# Reading a Mixed Patch: A Nanobody Against the trp Operon Repressor

Our chemical problem was a small, mixed surface. The patch offered an acid beside a lysine, with a proline, a tryptophan and several small polar groups around them. A binder there had to satisfy two opposite charges and still cover greasy surface. The target was the trp operon repressor from Acinetobacter, a protein that binds DNA and turns down tryptophan synthesis genes when tryptophan is plentiful. The binder was a nanobody, a single antibody domain that reaches its target mostly through three loops, CDR1 to CDR3.

Everything here, structures and outcomes alike, was computed; no experiment has tested it.

Target sequence: MDKTLAHDQLIARLCNIQDPKEMSWLLQQLLTQAEIEDVIDRVRIYTTLANTKSSQRDISKKLQVSITKVTRGAANLHNTEVNAYFSKHFELS

Starting nanobody: QVQLVESGGGLVQAGDSLRLSCAASGLISSIWVMGWFRQAPGREREFVASILLSVSKTYGTDSVKGRFAISRDNAKNTMYLQMNSLKPEDTAVYYCAAELSTNISPWYGYWGQGTQVTVSS

Predicted complex (target, then binder):
Amino acid sequence: MDKTLAHDQLIARLCNIQDPKEMSWLLQQLLTQAEIEDVIDRVRIYTTLANTKSSQRDISKKLQVSITKVTRGAANLHNTEVNAYFSKHFELS
Amino acid sequence: QVQLVESGGGLVQAGDSLRLSCAASGLISSIWVMGWFRQAPGREREFVASILLSVSKTYGTDSVKGRFAISRDNAKNTMYLQMNSLKPEDTAVYYCAAELSTNISPWYGYWGQGTQVTVSS
């Protein structure tokens, strides 16, 4: 199975999963626990950066994530399309 | 431990409506997703609908979309499945399911005993 076929089948499956329980389970099979935690932390960082004016140091302290991860997140959110996506689809509360 | 008890099943005519209830008890504060499944004779159990509790977002399989609606009453710890425009193909045992924080398999960890829904033409 080449990488293109594997990519396309993965995307097709993700688009057809209708139950969040199954989606959560599939991600846990594909990713290590550490990778899942990193993804969750990235969502927390992006959502906070897109929806508040908090400093990067305050975010690092509040979320208990490394300042390096927050700084990388801030750099990525300079892309206005990325910022808009997280502002639109994710909420702090 | 989580206990789930379904009620509201019965025999109805095609085109009728029916409302299923699932009362949850036990360690219910740790439930993150609840759902309805159904199983007709000779067929595999299939996903019908679910609700992601923290964001109150609902999901449903295509065959019931627009006809069935899942909802939850937080005060009563009860989940509902409103079934409208019922068809003979909807005939099945309907199961309530819930999951806590663990995802060891694609199956939900807690299940009710099931309630029979029969739709005659």

Numbering ran sequentially along each chain, not by an antibody scheme. On the target, the site comprised Gln18 and Asp19 in a loop, and Pro20, Lys21, Ser24, Trp25 and Gln28 in helices. Each variant was compared with the parent, the best design so far.

## 1. Y108Q

The first variant carried one CDR3 mutation, Y108Q, and it was predicted to destabilize the complex severely. In the parent, the binder's Tyr108 hydrogen-bonded to target Asp19 and lay against both Asp19 and Lys21. With Gln108, the model could not place the interface with confidence. Glutamine is polar too, so the loss probably reflected the missing aromatic ring. The parent stayed as it was.

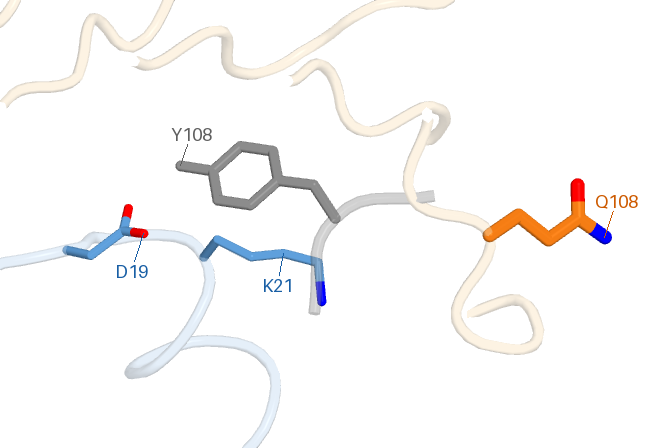
Close-up of Y108Q laid onto the earlier design's pose, with the old side chain gray, the new one orange, and target residues Asp19 and Lys21 blue. In every panel, a dashed line is a polar contact in that particular model; the text follows the consensus of the predictions, so the two can differ.

## 2. S105Y and Y108H

The next variant paired two CDR3 mutations, S105Y and Y108H. The calculation strongly disfavored it, and the parent was kept. Ser105 had made a hydrogen bond to target Lys21 through its backbone, while Tyr108 held Asp19 and Lys21. Neither new residue received a trustworthy placement. Tyrosine is much bulkier than serine and histidine is smaller than tyrosine, so either swap could have disturbed the fit; the pair could not say which did.

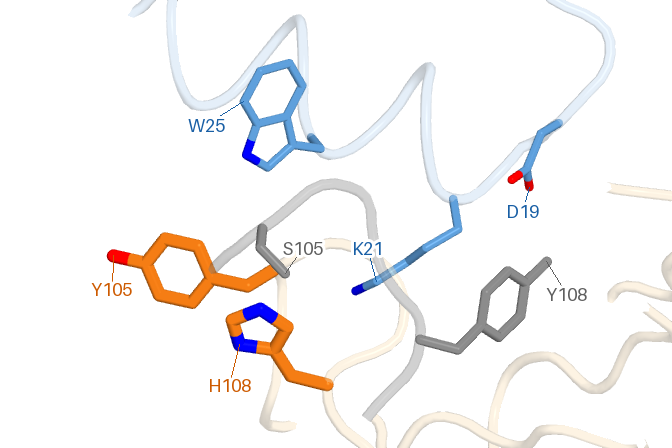
Close-up of S105Y and Y108H, with target residues Asp19, Lys21 and Trp25.

## 3. V33I

Here a single CDR1 mutation, V33I, added one carbon to a greasy side chain. The calculation saw no appreciable change, so the parent remained. Val33 had only grazed Pro20 and Lys21 on the target; Ile33 rested firmly against both. The larger side chain plausibly explained the fuller contact, but that contact brought no clear predicted gain.

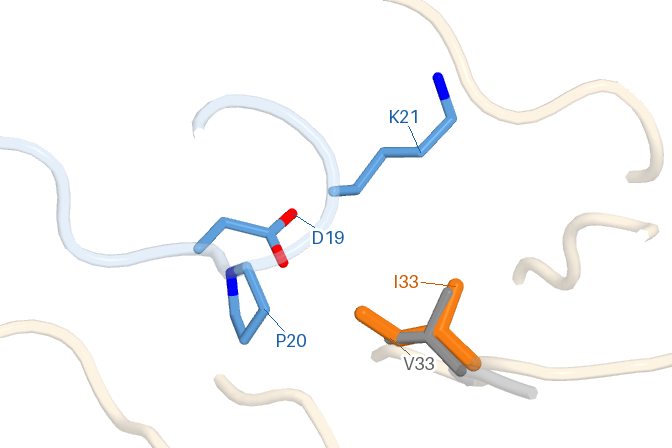
Close-up of V33I, with target residues Asp19, Pro20 and Lys21.

## 4. S54R

This variant changed one CDR2 residue, S54R, and it was predicted to stabilize the complex. It became the new parent, so Arg54 was carried forward. Neither Ser54 nor Arg54 held any lasting contact with the target. The one recorded difference lay elsewhere: the binder's Val33 now sat against Lys21. That was a thin basis for an explanation, and the contacts did not really account for the improvement.

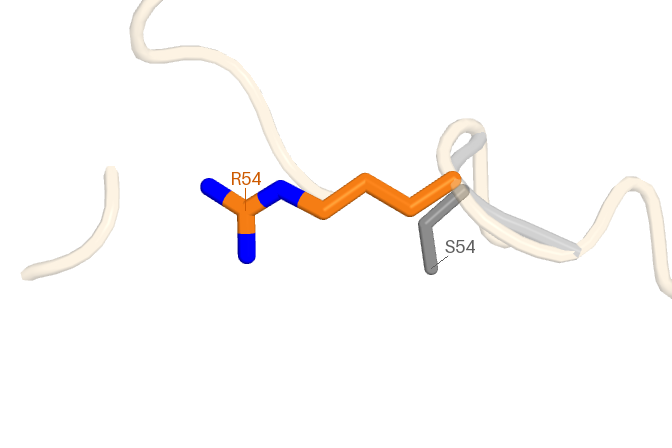
Close-up of S54R, where no target residue is close enough to be drawn.

## 5. V33I and Y108N

V33I returned on the new parent, this time joined by Y108N in CDR3. The pair was predicted to destabilize the complex severely, and neither mutation was kept. Val33 had been touching Lys21, and Tyr108 had been bonded to Asp19 while covering it and Lys21. Neither replacement could be placed reliably. V33I alone had been neutral on the earlier parent, so suspicion fell on the loss of tyrosine's ring, though this variant did not isolate it.

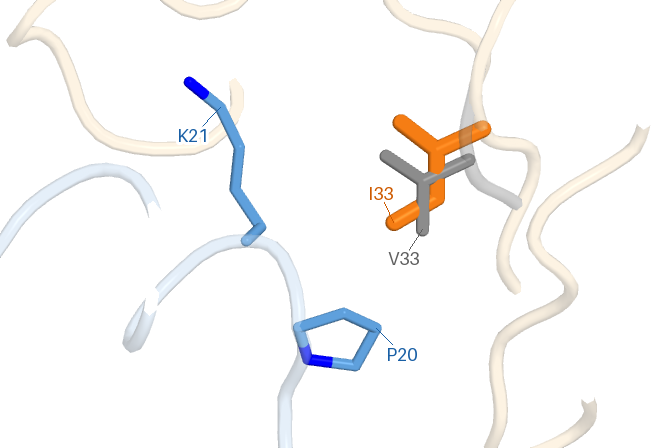
Close-up of the V33I mutation, with target residues Pro20 and Lys21.

## 6. E99D and I104T

Two CDR3 mutations came together here, E99D and I104T. The calculation favored the variant, and both passed into the new parent. Glu99 had formed a salt bridge with target Lys21 and packed against it; the shorter Asp99 did the same, as expected of a side chain with the same charge. Ile104 had brushed Trp25, and Thr104 brushed Trp25, Gln28 and Gln29.

Yet contacts were also lost: Val33 with Lys21, Ser50 with Asp19, and Asn103 with Lys21. The contact list therefore did not explain the gain, nor could it be divided between the two mutations.

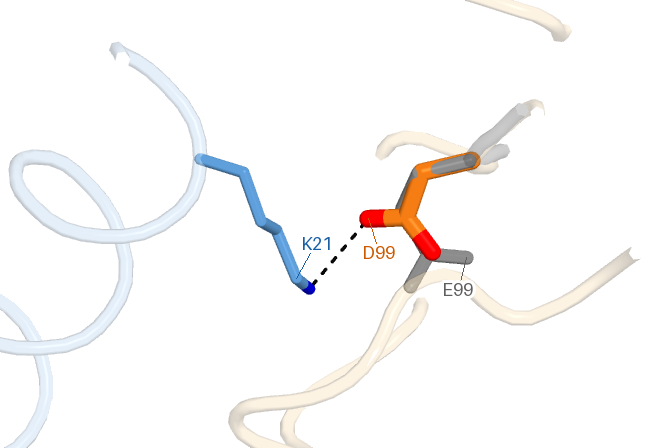
Close-up of the E99D mutation, with target residue Lys21.

## 7. Y108D

Position 108 in CDR3 was changed again, now to an acid: Y108D. The predicted destabilization was severe, and the parent kept its tyrosine. Tyr108 had hydrogen-bonded to Asp19 and covered Asp19 and Lys21, whereas Asp108 had no dependable placement. A negative charge might have appealed to Lys21, but it would also have faced the like charge of Asp19, and it came without the ring.

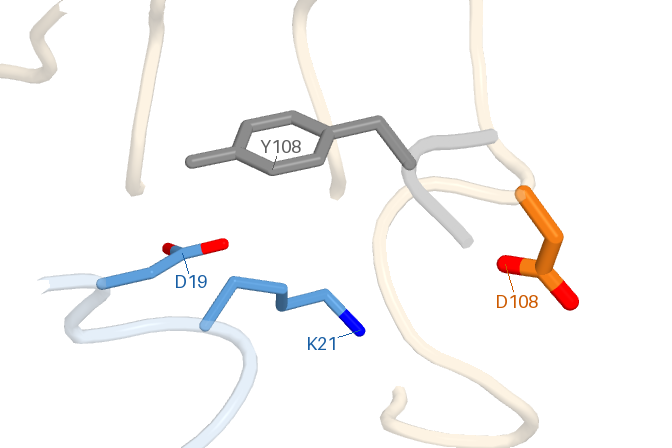
Close-up of Y108D, with target residues Asp19 and Lys21.

## 8. W32Y and P106E

This variant joined W32Y in CDR1 to P106E in CDR3. It was strongly disfavored by the calculation and was set aside. Trp32 had lain across target Lys21 and Ser24, but Tyr32 only skimmed them, in keeping with its smaller ring system. Pro106 had rested on Trp25; Glu106 gave that up and hydrogen-bonded to Lys21 through its backbone.

Nearby, Ser105 lost its own backbone bond to Lys21, while the binder's Trp107 moved against Glu22. The two mutations shared the blame in unknown proportion.

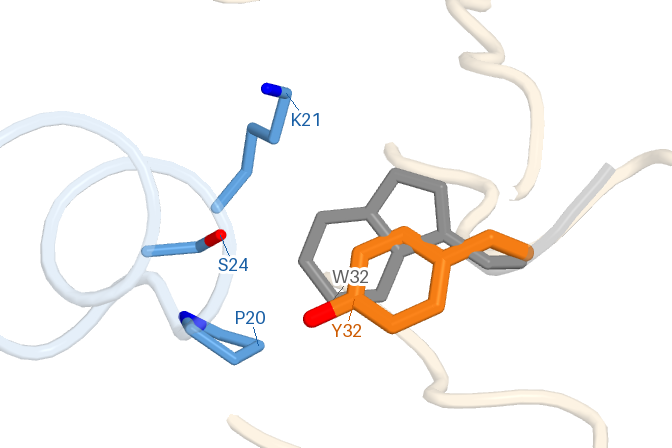
Close-up of the W32Y mutation, with target residues Pro20, Lys21 and Ser24.

## 9. V33I and W107E

V33I was tried once more, now with W107E in CDR3. The variant was predicted to stabilize the complex, and both mutations entered the new parent. Val33 had just brushed Pro20; Ile33 packed against Pro20 and Lys21, as its extra bulk would allow. Position 107 made only slight contact with Lys21, before and after. Ser50 in CDR2 also regained its hydrogen bond to Asp19.

On the starting design, V33I had brought similar contact without a clear gain, so the improvement could not be assigned to either mutation.

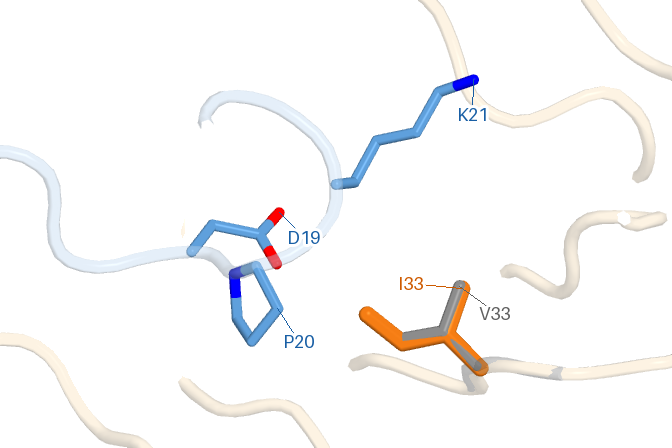
Close-up of the V33I mutation, with target residues Asp19, Pro20 and Lys21.

## 10. D99S and Y108V

Two CDR3 contact residues changed at once, D99S and Y108V. The pair was predicted to destabilize the complex severely, leaving the parent in place. Asp99 had paired its charge with Lys21; Tyr108 had bonded to Asp19 and covered both target residues. No reliable placement emerged for the replacements. Serine carries no charge and valine has neither ring nor polar group, so both losses were plausible causes, but they were not separated.

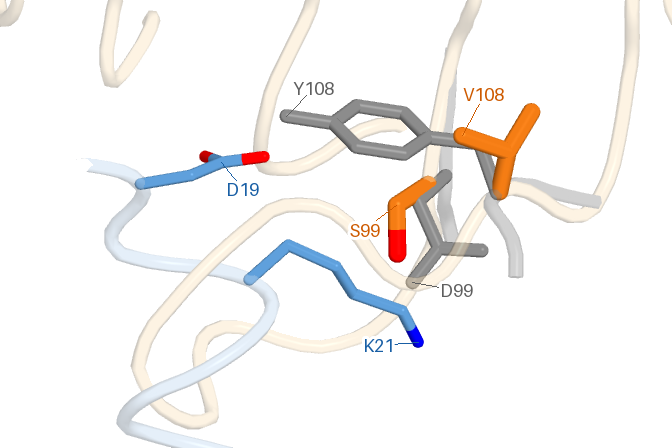
Close-up of Y108V and D99S laid onto the earlier design's pose, with target residues Asp19 and Lys21.

## 11. Y59I and D99W

This variant combined Y59I in CDR2 with D99W in CDR3. The calculation disfavored it strongly, and the parent was unchanged. Tyr59 had rested on target Pro20, and Asp99 had held Lys21 by charge and by contact. Neither new residue was confidently placed. Tryptophan is bulky and cannot supply the negative charge, which offered one likely reason, though Y59I may have contributed.

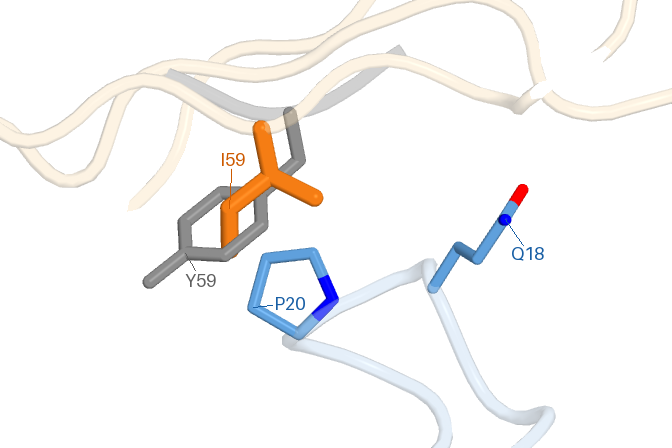
Close-up of the Y59I mutation, with target residues Gln18 and Pro20.

## 12. S50N and T104S

Next came S50N in CDR2 together with T104S in CDR3. The predicted destabilization was severe, so neither was adopted. Oddly, Asn50 preserved the hydrogen bond that Ser50 had made to Asp19, and Ser104 still just touched Trp25, Gln28 and Gln29.

The shift came around them. The binder's Phe47 left Gln18 and Asp19, and Thr61 lost its hydrogen bond to Gln18, while Trp32 gained Pro20 and Tyr59 gained Gln18 and Asp19. Asparagine's extra bulk may have nudged the binder, but the pair left that unproven.

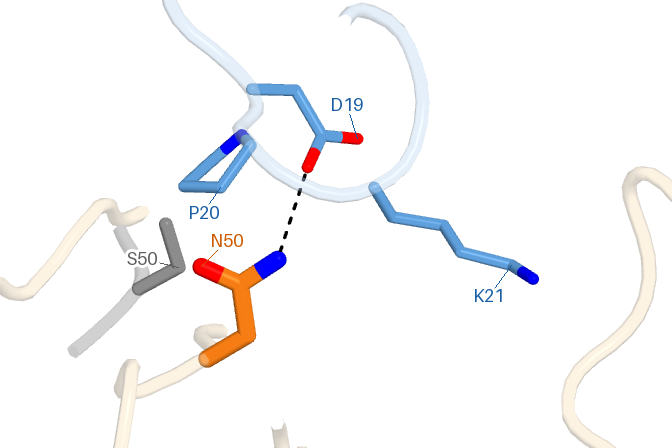
Close-up of the S50N mutation, with target residues Asp19, Pro20 and Lys21.

## 13. D99N

One CDR3 residue changed here, D99N, a swap of nearly equal size. It was predicted to destabilize the complex, plainly though not drastically, and Asp99 stayed in the parent. Asp99 had both packed on Lys21 and formed a salt bridge with it. Asn99 kept the packing and lost the salt bridge. With shape so well preserved, the missing negative charge was the natural explanation.

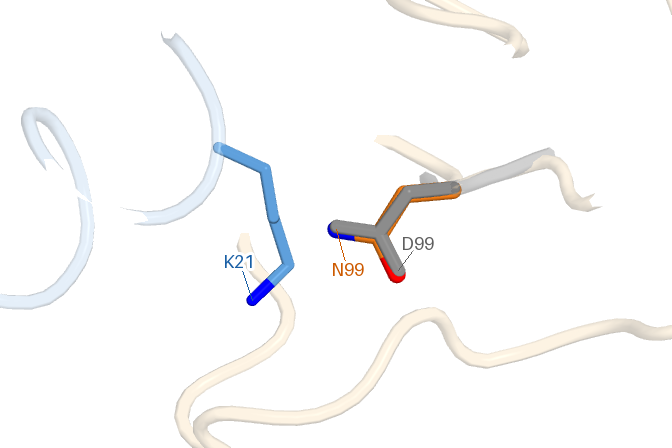
Close-up of D99N, with target residue Lys21.

## 14. Y59L

A single CDR2 mutation, Y59L, replaced an aromatic side chain with a greasy, branched one. The calculation disfavored it by a plain margin, and the parent kept Tyr59. Both Tyr59 and Leu59 sat against target Pro20, and Phe47 even joined them there. Elsewhere, Ile33 lost Lys21 and Ser50 lost its bond to Asp19. Greasy contact with the proline was evidently not sufficient; tyrosine's ring probably supported the wider arrangement.

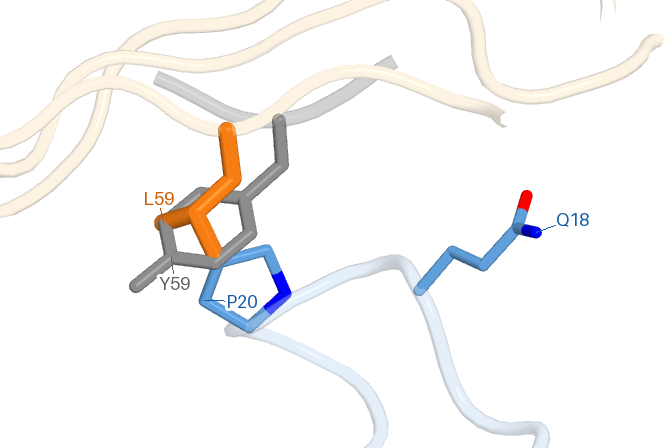
Close-up of Y59L, with target residues Gln18 and Pro20.

## 15. P106L and E107G

Neighboring CDR3 residues changed together, P106L and E107G. The predicted stability was essentially unaltered, and the parent was retained. Pro106 had covered Trp25; Leu106 did so too and reached Glu22. Glu107 and Gly107 each made only marginal contact with Lys21. Leucine, like proline, is nonpolar, which fits the preserved contact with tryptophan.

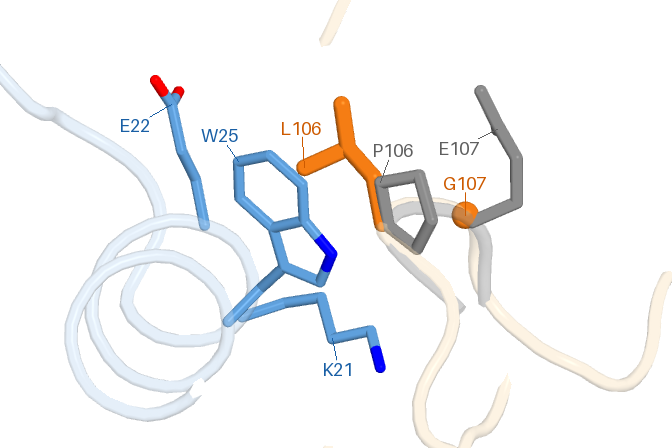
Close-up of P106L and E107G, with target residues Lys21, Glu22 and Trp25.

## 16. Y108N

Y108N, seen earlier beside V33I, was now tested by itself in CDR3. It was predicted to destabilize the complex severely, and Tyr108 stayed. The tyrosine's bond to Asp19 and its cover over Asp19 and Lys21 vanished; Asn108 held nothing on the target steadily. Ser50 also lost Asp19, while Asp62 now bonded to Gln18 through its backbone. The small, polar asparagine could not replace the large ring, and this time no second mutation clouded the reading.

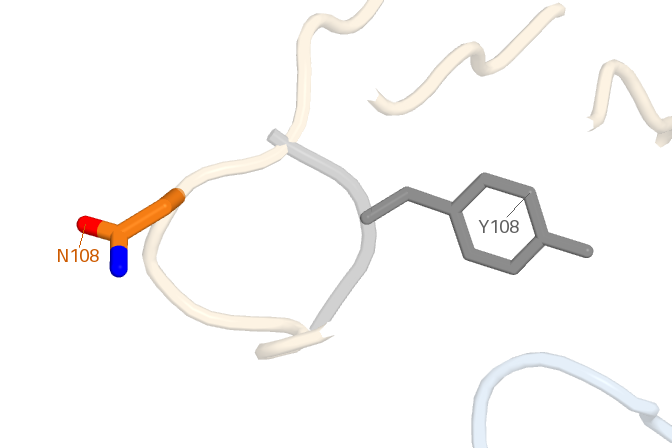
Close-up of Y108N with the old binder laid onto the new pose, where no target residue is close enough to be drawn.

## 17. T104I and P106A

This variant paired two CDR3 mutations, T104I and P106A. The calculation registered no meaningful difference, so the parent stood. Ile104, the residue the starting design had carried, skimmed Trp25, Gln28 and Gln29 much as Thr104 had skimmed the first two. Ala106 still rested on Trp25, as Pro106 had. Both replacements were nonpolar, which suited the tryptophan surface.

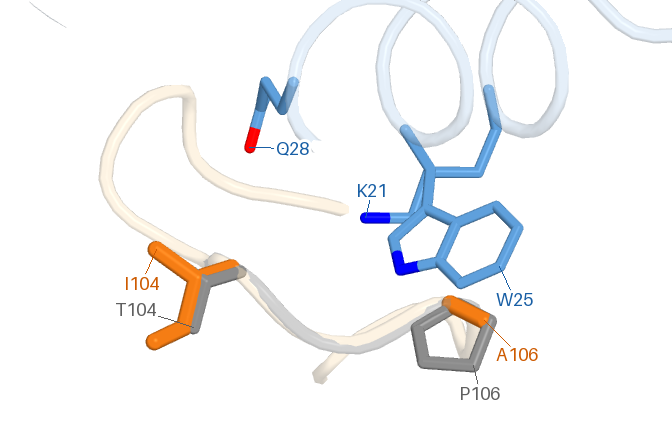
Close-up of P106A and T104I, with target residues Lys21, Trp25 and Gln28.

## The design that remained

The overall best was the parent established by variant 9. It carried V33I, S54R, E99D, I104T and W107E, and was predicted to be far better than the starting design, with a confidently modelled interface.

Final nanobody: QVQLVESGGGLVQAGDSLRLSCAASGLISSIWIMGWFRQAPGREREFVASILLRVSKTYGTDSVKGRFAISRDNAKNTMYLQMNSLKPEDTAVYYCAADLSTNTSPEYGYWGQGTQVTVSS

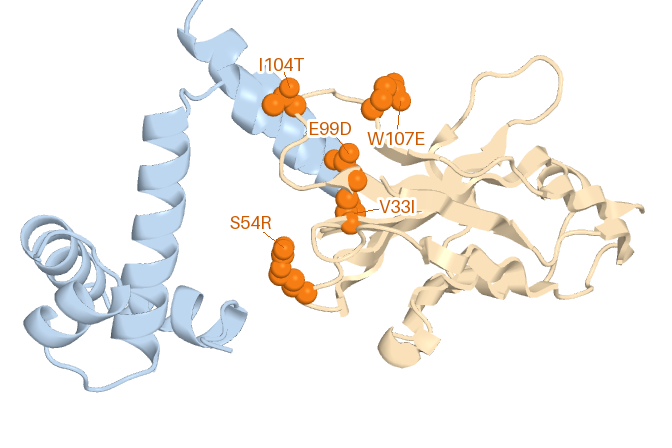
The whole final complex, with the target pale blue, the binder pale orange, and the side chains that differ from the start shown as orange spheres.

## What this target wanted from a binder

The predictions favored, above all, a tyrosine at binder position 108, over Asp19 and Lys21. Glutamine, aspartate and asparagine each failed badly there alone, and histidine and valine failed in pairs. A hydrogen-bonding group without the large phenol ring was not enough.

At position 99, they favored a negative charge facing Lys21. Asparagine kept the packing and still lost ground; serine and tryptophan appeared only in failed pairs. Aspartate and glutamate both made the salt bridge, and the choice between them was never isolated.

Against Pro20, tyrosine at 59 was preferred to leucine, while isoleucine's failure there was confounded. Position 33 accepted valine or isoleucine, with better contact from the latter but no proven gain of its own. Over Trp25, position 106 tolerated proline, leucine or alanine in the pairs tested; glutamate appeared only in a failed pair.

Caution was also sensible at Trp32, Ser50 and Ser105, whose replacements came only in failed pairs. Positions 104 and 107, at the margin, looked more permissive, although T104S did fail beside S50N. Finally, Arg54 helped without touching the target, a reminder that a contact list does not explain every predicted gain.